# Mutating a nanobody against an HxlR family regulator

The target is an HxlR family transcriptional regulator from Novosphingobium.

Target sequence: MGLQQISRQTDGTSGAALAQAPAHKARRWYQDGCGAAQALELMGERWSLLIARELLLGARRFNEIRAALPGLSAKILSERLETLEASGVVQPCLLPPPVSARAYGLTQWGQGLEDVLRSLVRWAHREGDVQGEELPLTPVALMLALRSWLVPERIGKLDLWVAFDIAEQRFAARVRASGMTIHPGGAALRAPDLRFTARSARDLHEVLFSGAERDVPEKGLRSEGDPALADRFAGLFAQAGPEPL

Starting nanobody, numbered sequentially along the chain: QVQLQESGGGLVQPGGSLRLSCAASGFTFSRYAMSWVRQAPGEGREWVSGIMPFGGTTDYADSVKGRFTIARDNVKNTLYLLMDSLKSDDTAVYYCAKYLYGVDSFDINDIDSWGQGTQVTVSS

A model of the two together, with the target as the first chain:
């Protein structure tokens, strides 16, 4: 359980009393009232959206976030978390026993960034981007991709539990007529219908989106469950985007 | 400007006690993890004890567990180290240290500000 969300409210109708906030206390990059510009004021710093992405499926410790984002220094992460907390996007929390460690999670408002991130994932995808296809994915990034490219019309009457063991992270997805939900944690709520094991989220991405072989022992890549059901599951996802120039 | 000013050091006999204080200013003290780090003559810096913000989780180096107690007063913006059962091996300069915002461990490499230090001498 996280702390209560801290939200900022701006009331433009309190004219005389709030004619101008002190400019020196509030950072503003743009002279632009568009909602997109306001979103960039909150999330436009390098790393900010990727930090939020890593928190989509539960609170993470400082060093776990760093490990997920190579190239992100402790100093920069510290600065971003402070800013995101002050703006109400993230909140500190205490992980329960036995870990009992300080972590960061998204607020309820911050969780709404999933819709934004899914839109960015869909918009930015280009067919045949060889350089992008060679870059690593985090396990959370793969889960985001699954939710971004799910074709709900293909679900039909399926009701599946699918387990993912990717490096040291575990997720459980449930696929039903109402859509796909993804739950963090290693404890299965029920015995899964399918289980995918991978050392790298990139390898599993290729299995699910590009038809790569799903059982490659030397890569630690393995699937368990009915092979026909695994084929059905992979068939639920479809990427689309413009051709490369 | 972050400022950390230690006090309370001095000369003490083995088995004695001291209380170190660190007055902090220039940042919102209650929001940051803090530590004591010591450096004996001719040696590198050794982490002694740390205390997290919010809830005050503490940890100690094995060499001082059971003898030292770290505490903080978020109203007075002061960090403390209560040192009991002092030994000659505890002789060192003791530094107050502030971490980067948001850390979840007391990794010495995540310290971003240091005090000037206070000398503790335990002589037989």
């Amino acid at each position: 359980m996280g702390l209560q969300q801290i939200s900022r409210q701006t009331d433009g109708t309190s004219g005389a009393a709030l004619a101008q906030a002190p400019a020196h206390k509030a950072r503003r990059w743009y002279q632009d009232g568009c909602g997109a510009a306001q979103a960039l004021e909150l999330m436009g710093e390098r790393w900010s959206l990727l930090i939020a992405r890593e928190l989509l499926l539960g609170a993470r410790r400082f060093n776990e976030i760093r490990a997920a984002l190579p190239g992100l220094s402790a100093k920069i992460l510290s600065e971003r978390l402070e800013t995101l907390e002050a703006s109400g996007v993230v909140q500190p929390c205490l992980l329960p026993p036995p870990v009992s460690a300080r972590a960061y999670g998204l607020t309820q408002w911050g969780q709404g960034l999933e819709d934004v991130l899914r839109s960015l994932v869909r918009w930015a995808h280009r067919e045949g981007d060889v350089q992008g296809e060679e870059l690593p994915l985090t396990p959370v990034a793969l889960m985001l991709a699954l939710r971004s490219w799910l074709v709900p019309e293909r679900i039909g009457k399926l009701d599946l539990w699918v387990a993912f063991d990717i490096a040291e992270q575990r997720f459980a997805a449930r696929v039903r007529a109402s859509g796909m939900t993804i739950h963090p944690g290693g404890a299965a709520l029920r015995a899964p219908d399918l289980r995918f094991t991978a050392r790298s989220a990139r390898d599993l991405h290729e299995v699910l989106f590009s038809g790569a072989e799903r059982d490659v022992p030397e890569k630690g890549l393995r699937s368990e469950g009915d092979p026909a059901l695994a084929d059905r599951f992979a068939g639920l996802f479809a990427q689309a985007g413009p051709e490369p120039l | 400007q972050v400022q950390l000013q230690e006090s309370g050091g001095g000369l003490v006999q083995p088995g004695g006690s001291l209380r170190l204080s660190c007055a902090a200013s220039g940042f919102t003290f209650s929001r940051y993890a803090m530590s004591w780090v010591r450096q004996a003559p001719g040696e590198g810096r050794e982490w002694v004890s740390g205390i997290m913000p919010f809830g005050g989780t503490t940890d100690y180096a094995d060499s001082v567990k059971g003898r030292f107690t770290i505490a903080r007063d978020n109203v007075k913006n002061t960090l403390y180290l209560l040192m009991d059962s002092l030994k000659s091996d505890d002789t060192a300069v003791y530094y107050c240290a502030k971490y980067l915002y948001g850390v979840d461990s007391f990794d010495i490499n995540d310290i971003d500000s240091w005090g000037q230090g206070t000398q503790v001498t335990v002589s037989s």

Every structure and every effect on binding here is predicted by a model, not measured.

## G102F, V103D and D104W

Q: Do these CDR3 mutations favour binding or disfavour it?

A: They strongly disfavour it, the model predicts. Originally, binder V103 rests against target F62, while binder D104 forms a salt bridge with target R61 and hydrogen bonds with N63. The mutant cannot be placed reliably. Losing that chemistry may contribute, but no mutation can be singled out. The starting nanobody remains the working design.

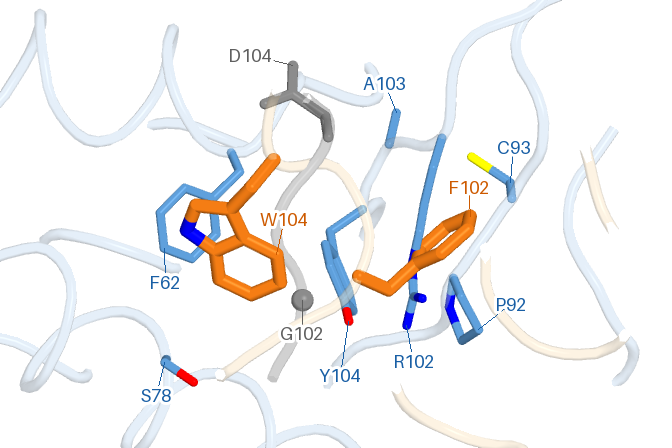
D104W and G102F overlaid on the earlier pose near target F62, R102 and Y104, with old side chains gray, new ones orange and target residues blue. Here and below, any dashes link polar atoms that lie close in one sampled model; only those that persist from model to model count as bonds in the text.

## Y101F

Q: Will the target be bound less tightly after Y101F?

A: No, about equally tightly, by prediction. The pose shifts and the hydrogen bond to target E85 disappears, but the residue keeps its backbone bond to target S78 and lies against L81 as well as E82. The hydroxyl seems dispensable. The mutation is not kept.

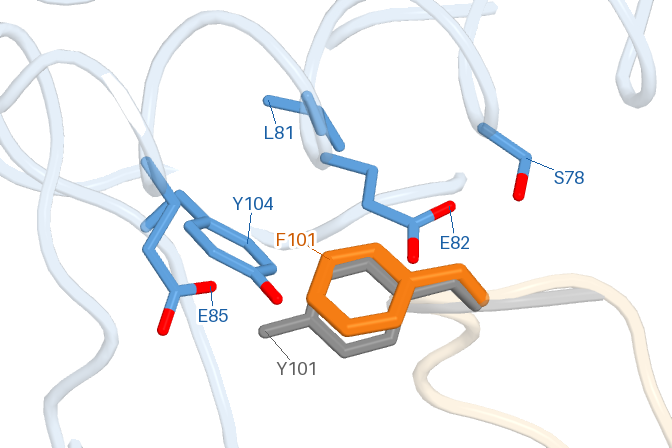
Y101F near target S78, L81, E82 and E85, with the old binder overlaid on the new pose.

## G55P and L100Y

Q: Do G55P and L100Y do anything to binding at all?

A: Yes, they are predicted to strengthen it. In CDR2, P55 meets target L94, where glycine had no stable contact, although binder F54 leaves target R102. In CDR3, Y100 covers target A74, K75 and S78, as leucine did. Either mutation could supply better packing, and both enter the working design.

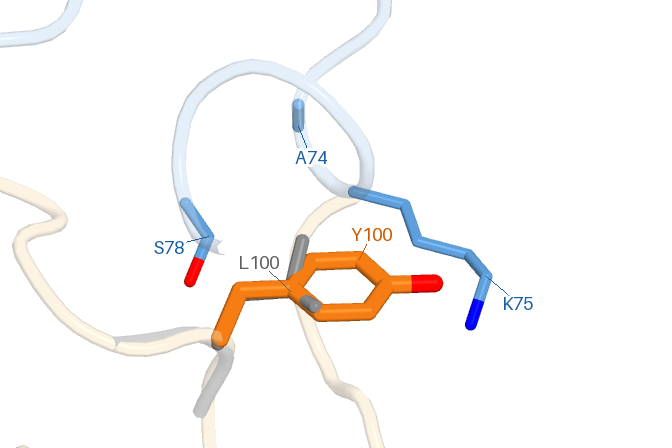
L100Y beside target A74, K75 and S78.

## G102E

Q: Claim: the G102E mutant binds better than the working design. Agree or disagree?

A: Disagree; its predicted binding is far worse. Binder G102 only grazes target F62 and Y104, and with glutamate no dependable pose emerges. A negative charge may be unwelcome so near target E82 and E85. Glycine stays.

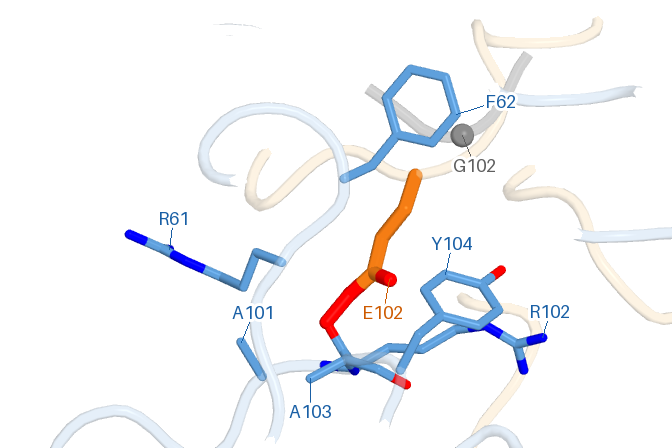
G102E near target R61, F62, R102 and Y104.

## P53D, Y101P and G102R

Q: Do these mutations improve complementarity with the target?

A: Yes, modelled binding improves. Binder R102 reaches far beyond glycine, lying against target F62, L81, E82 and Y104 and forming a salt bridge with E85. In CDR2, D53 pairs with target R102, which proline hardly reached. Binder P101 keeps only the backbone bond to target S78.

As the pose shifts, binder V103, D104 and D110 gain contacts with target R102, F62 and A74, respectively, while binder R31, Y32 and P55 release target E85, E82 and L94. The new charge pairs plausibly help, though the credit cannot be divided. All three mutations are kept.

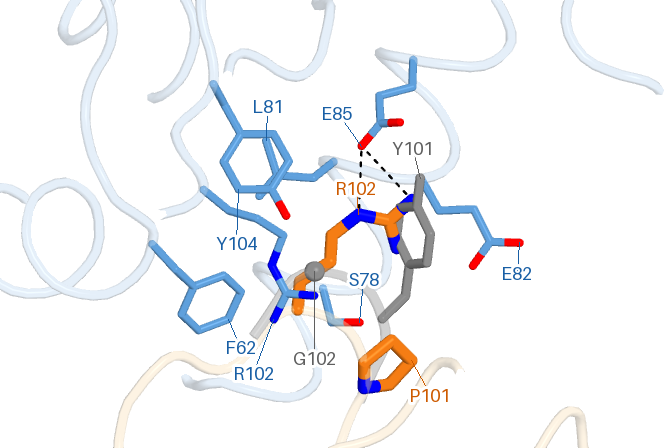
G102R and Y101P among target F62, S78, L81, E82, E85 and Y104.

## Y32Q

Q: Does Y32Q favour binding or disfavour it?

A: Neither, the prediction suggests. This CDR1 position now has no lasting target contact with either side chain. The pose shifts and binder V103 loses its backbone bond to target R102, at no evident cost. Tyrosine stays.

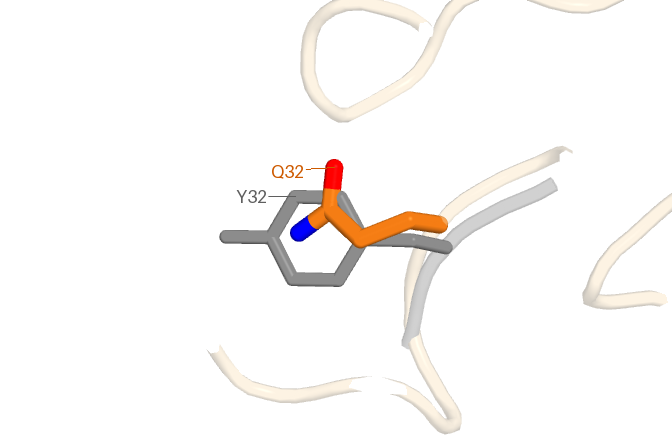
Y32Q, with no target residue close enough to draw.

## D53I, Y100R and R102H

Q: Will the target be bound less tightly after these mutations?

A: Yes, much less tightly, the model predicts, and it finds no reliable pose. The mutant gives up the side chains that pair with target R102 and E85, and puts a positive charge where tyrosine met target K75. Any of these could hurt, and none is kept.

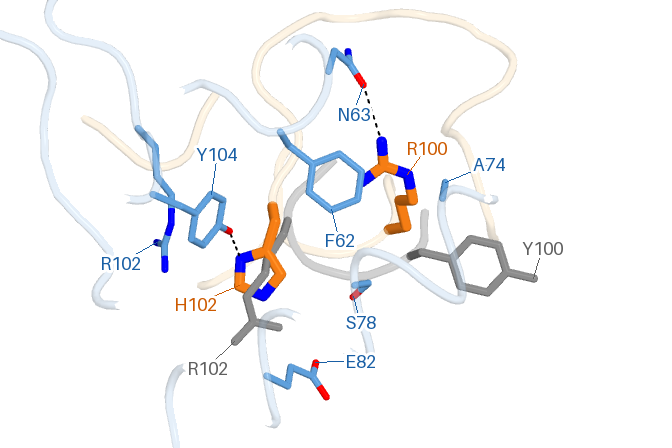
R102H and Y100R near target F62, A74, S78 and E82.

## P55V, P101E and R102Y

Q: Do these mutations do anything to binding at all?

A: Yes, they greatly weaken predicted binding. In a shifted pose, binder Y102 retains arginine's packing partners but offers target E85 a hydrogen bond instead of a salt bridge. Binder E101 keeps the backbone bond to target S78 but brings like charge near E82. Binder V55 loses proline's faint touch on target S100. Poorer charge matching is a likely cause, and the mutant is dropped.

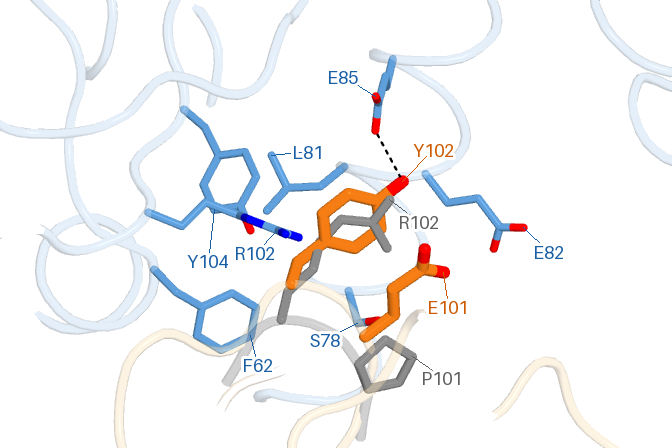
R102Y and P101E beside target F62, S78, E82, E85 and Y104.

## R31D

Q: Claim: the R31D mutant binds better than the working design. Agree or disagree?

A: Disagree; it is predicted to bind worse. The pose moves, but neither side chain at this CDR1 position steadily touches the target, so the contacts do not explain the loss. Arginine stays.

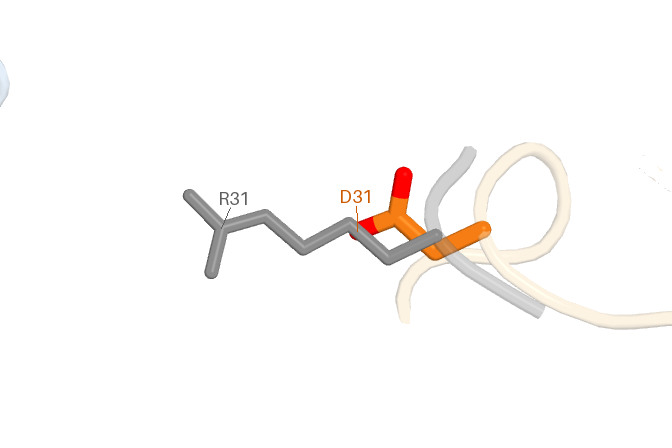
R31D, with no target residue within drawing range.

## F54L and R102V

Q: Do F54L and R102V improve complementarity with the target?

A: No, computed binding worsens sharply. In the working design, binder F54 lies against target L94 and R102, and binder R102 pairs with target E85. With both side chains reduced, the binder's placement becomes uncertain. This mutant cannot separate the two effects, and neither mutation is kept.

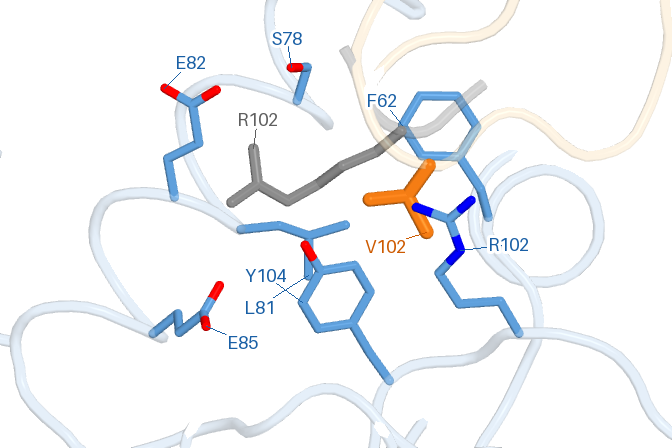
R102V near target F62, L81, E82, E85 and Y104.

## Y100S

Q: Does Y100S favour binding or disfavour it?

A: It heavily disfavours predicted binding. Tyrosine covers target A74 and K75, whereas the serine mutant has no trustworthy pose. Serine is probably too small and polar to cover alanine's methyl group and lysine's hydrocarbon stem. Tyrosine stays.

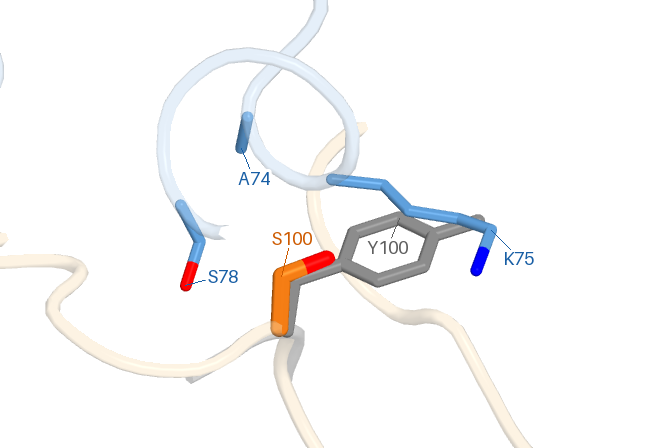
Y100S beside target A74, K75 and S78.

## Y100R, R102I and D110L

Q: Will the target be bound less tightly after these CDR3 mutations?

A: Yes, far less tightly, by prediction, with no convincing pose. Binder R102 and D110 form salt bridges with target E85 and R66, which isoleucine and leucine cannot do, and binder R100 might repel target K75. Their separate costs are unknown, and the working design stands.

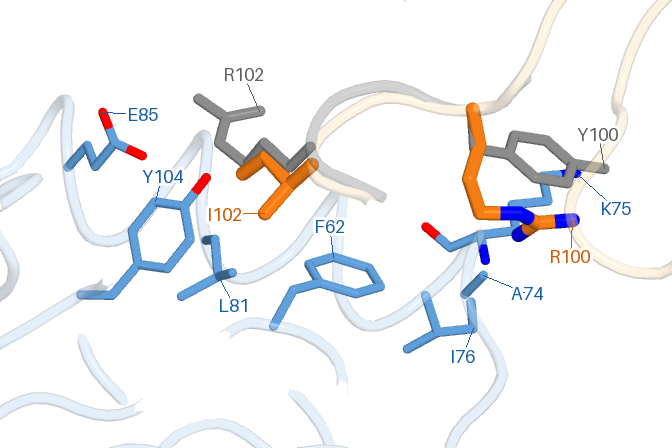
R102I and Y100R overlaid on the earlier pose near target F62, A74, K75 and E85.

## R102V

Q: Does R102V alone do anything to binding at all?

A: Yes, it severely weakens modelled binding. No reliable pose remains, so this mutation is damaging even without F54L. Short, neutral valine cannot pair with target E85 and presumably cannot span target F62, L81, E82 and Y104. Arginine stays.

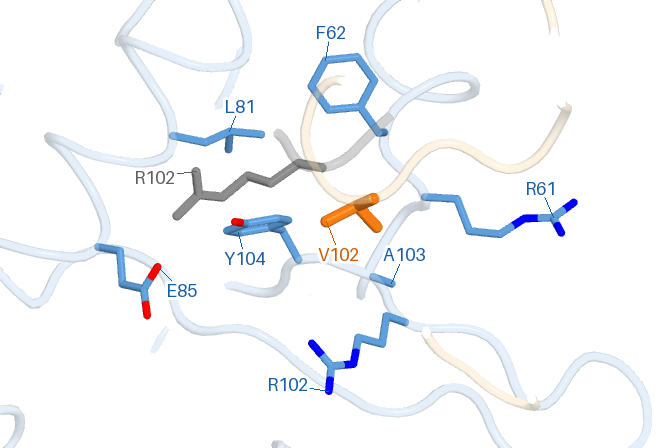
R102V near target F62, L81, E85 and Y104.

## R102W

Q: Claim: the R102W mutant binds better than the working design. Agree or disagree?

A: Disagree; it is expected to bind far worse. The model cannot settle on a pose. Bulk alone apparently cannot replace arginine, whose flexible stem packs against the target while its charged tip meets target E85. The mutant is dropped.

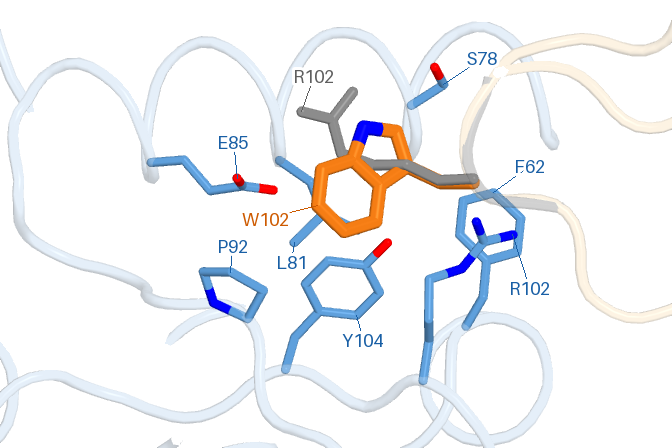
R102W overlaid on the earlier pose near target F62, L81, E85 and Y104.

## V103I

Q: Does V103I improve complementarity with the target?

A: No, predicted binding worsens. Both CDR3 residues touch target F62 and make a backbone hydrogen bond to target R102, so the contacts leave the loss unexplained. The pose does shift, perhaps to accommodate the extra carbon. Valine stays.

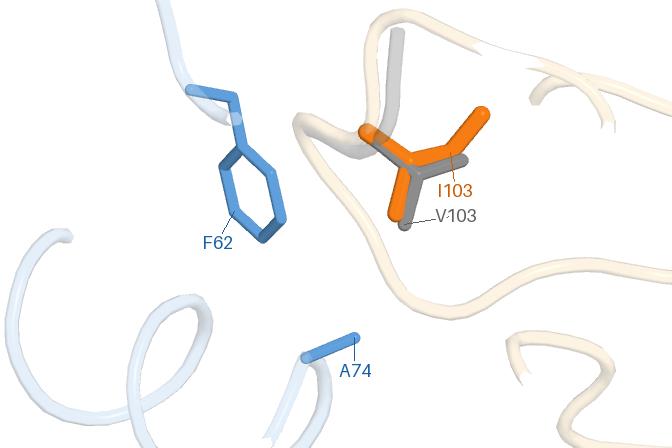
V103I near target F62 and A74.

## Y100W

Q: Does Y100W favour binding or disfavour it?

A: Neither, it seems from the prediction. Despite a shifted pose, tryptophan covers target A74 and K75 as tyrosine does. Either aromatic side chain appears to suit this patch. The working design keeps tyrosine.

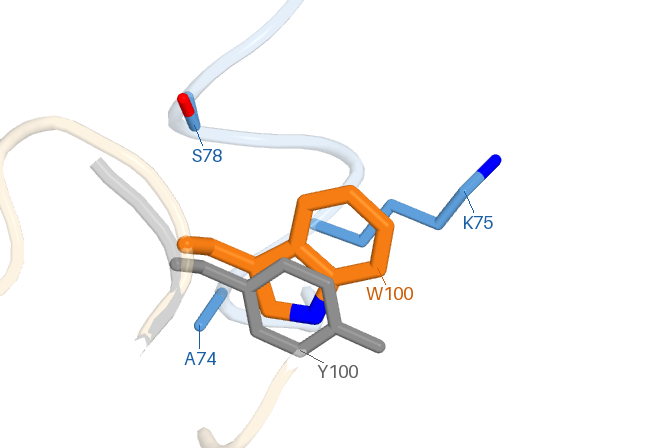
Y100W beside target A74, K75 and S78.

## Y99P

Q: Will the target be bound less tightly after Y99P?

A: No, more tightly, the model predicts. Neither residue holds a stable target contact, so proline may act by shaping CDR3. In the shifted pose, binder F54 gains packing against target S100 and A101. Meanwhile, binder R31 approaches the like-charged target R102, binder V103 loses its backbone bond to that residue, and binder D104 and S105 lose hydrogen bonds to the side chain of target N63. These mixed changes do not clearly explain the gain. The mutation is kept.

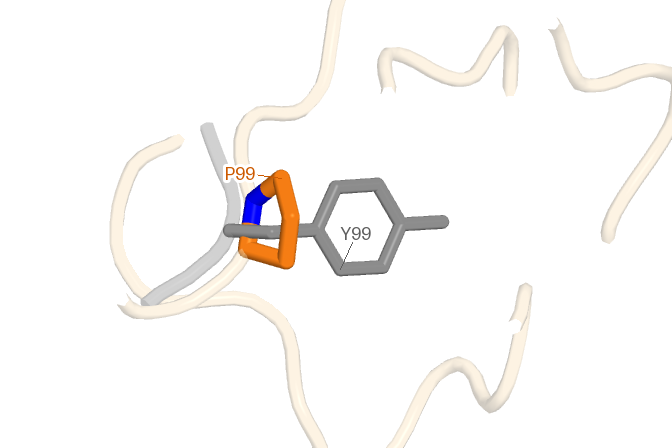
Y99P, with no target residue near enough to show.

## What this target wants from a binder

The best design overall carries P53D, G55P, Y99P, L100Y, Y101P and G102R. Its interface is confidently modelled, and it is predicted to bind far better than the starting nanobody.

Final sequence: QVQLQESGGGLVQPGGSLRLSCAASGFTFSRYAMSWVRQAPGEGREWVSGIMDFPGTTDYADSVKGRFTIARDNVKNTLYLLMDSLKSDDTAVYYCAKPYPRVDSFDINDIDSWGQGTQVTVSS

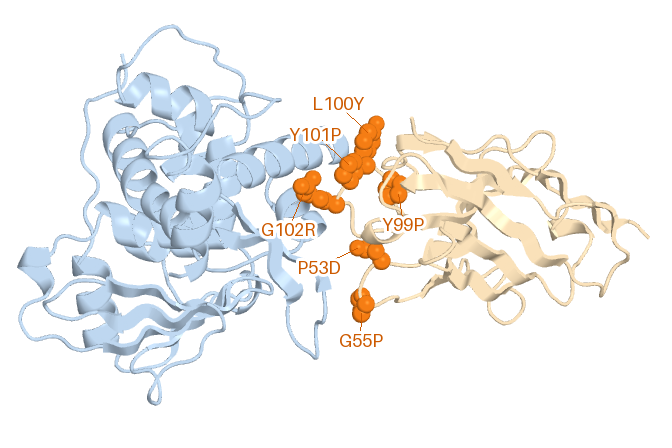
The final complex, with the target pale blue, the binder pale orange and side chains that differ from the start as orange spheres.

The predictions favour an interface led by CDR3. Binder position 102 is best served by arginine, which in the final design lies against target F62, L81 and Y104 and pairs with E82 and E85. Position 100 suits a large aromatic side chain over target A74 and K75, and position 103 suits valine against target F62. Position 101 holds target S78 through its backbone, so proline serves, and proline is also favoured at 99.

Around this core, binder aspartates 53, 104 and 110 meet target R102, R61 and R66, respectively. Binder F54 and P55 add nonpolar packing around target S100. Their individual contributions remain untested.

The predictions argue against glutamate, valine or tryptophan at binder position 102, serine at 100, isoleucine at 103 and aspartate at 31. Less certainly, the combined mutants warn against removing the interface aspartates or placing an acid beside target E82.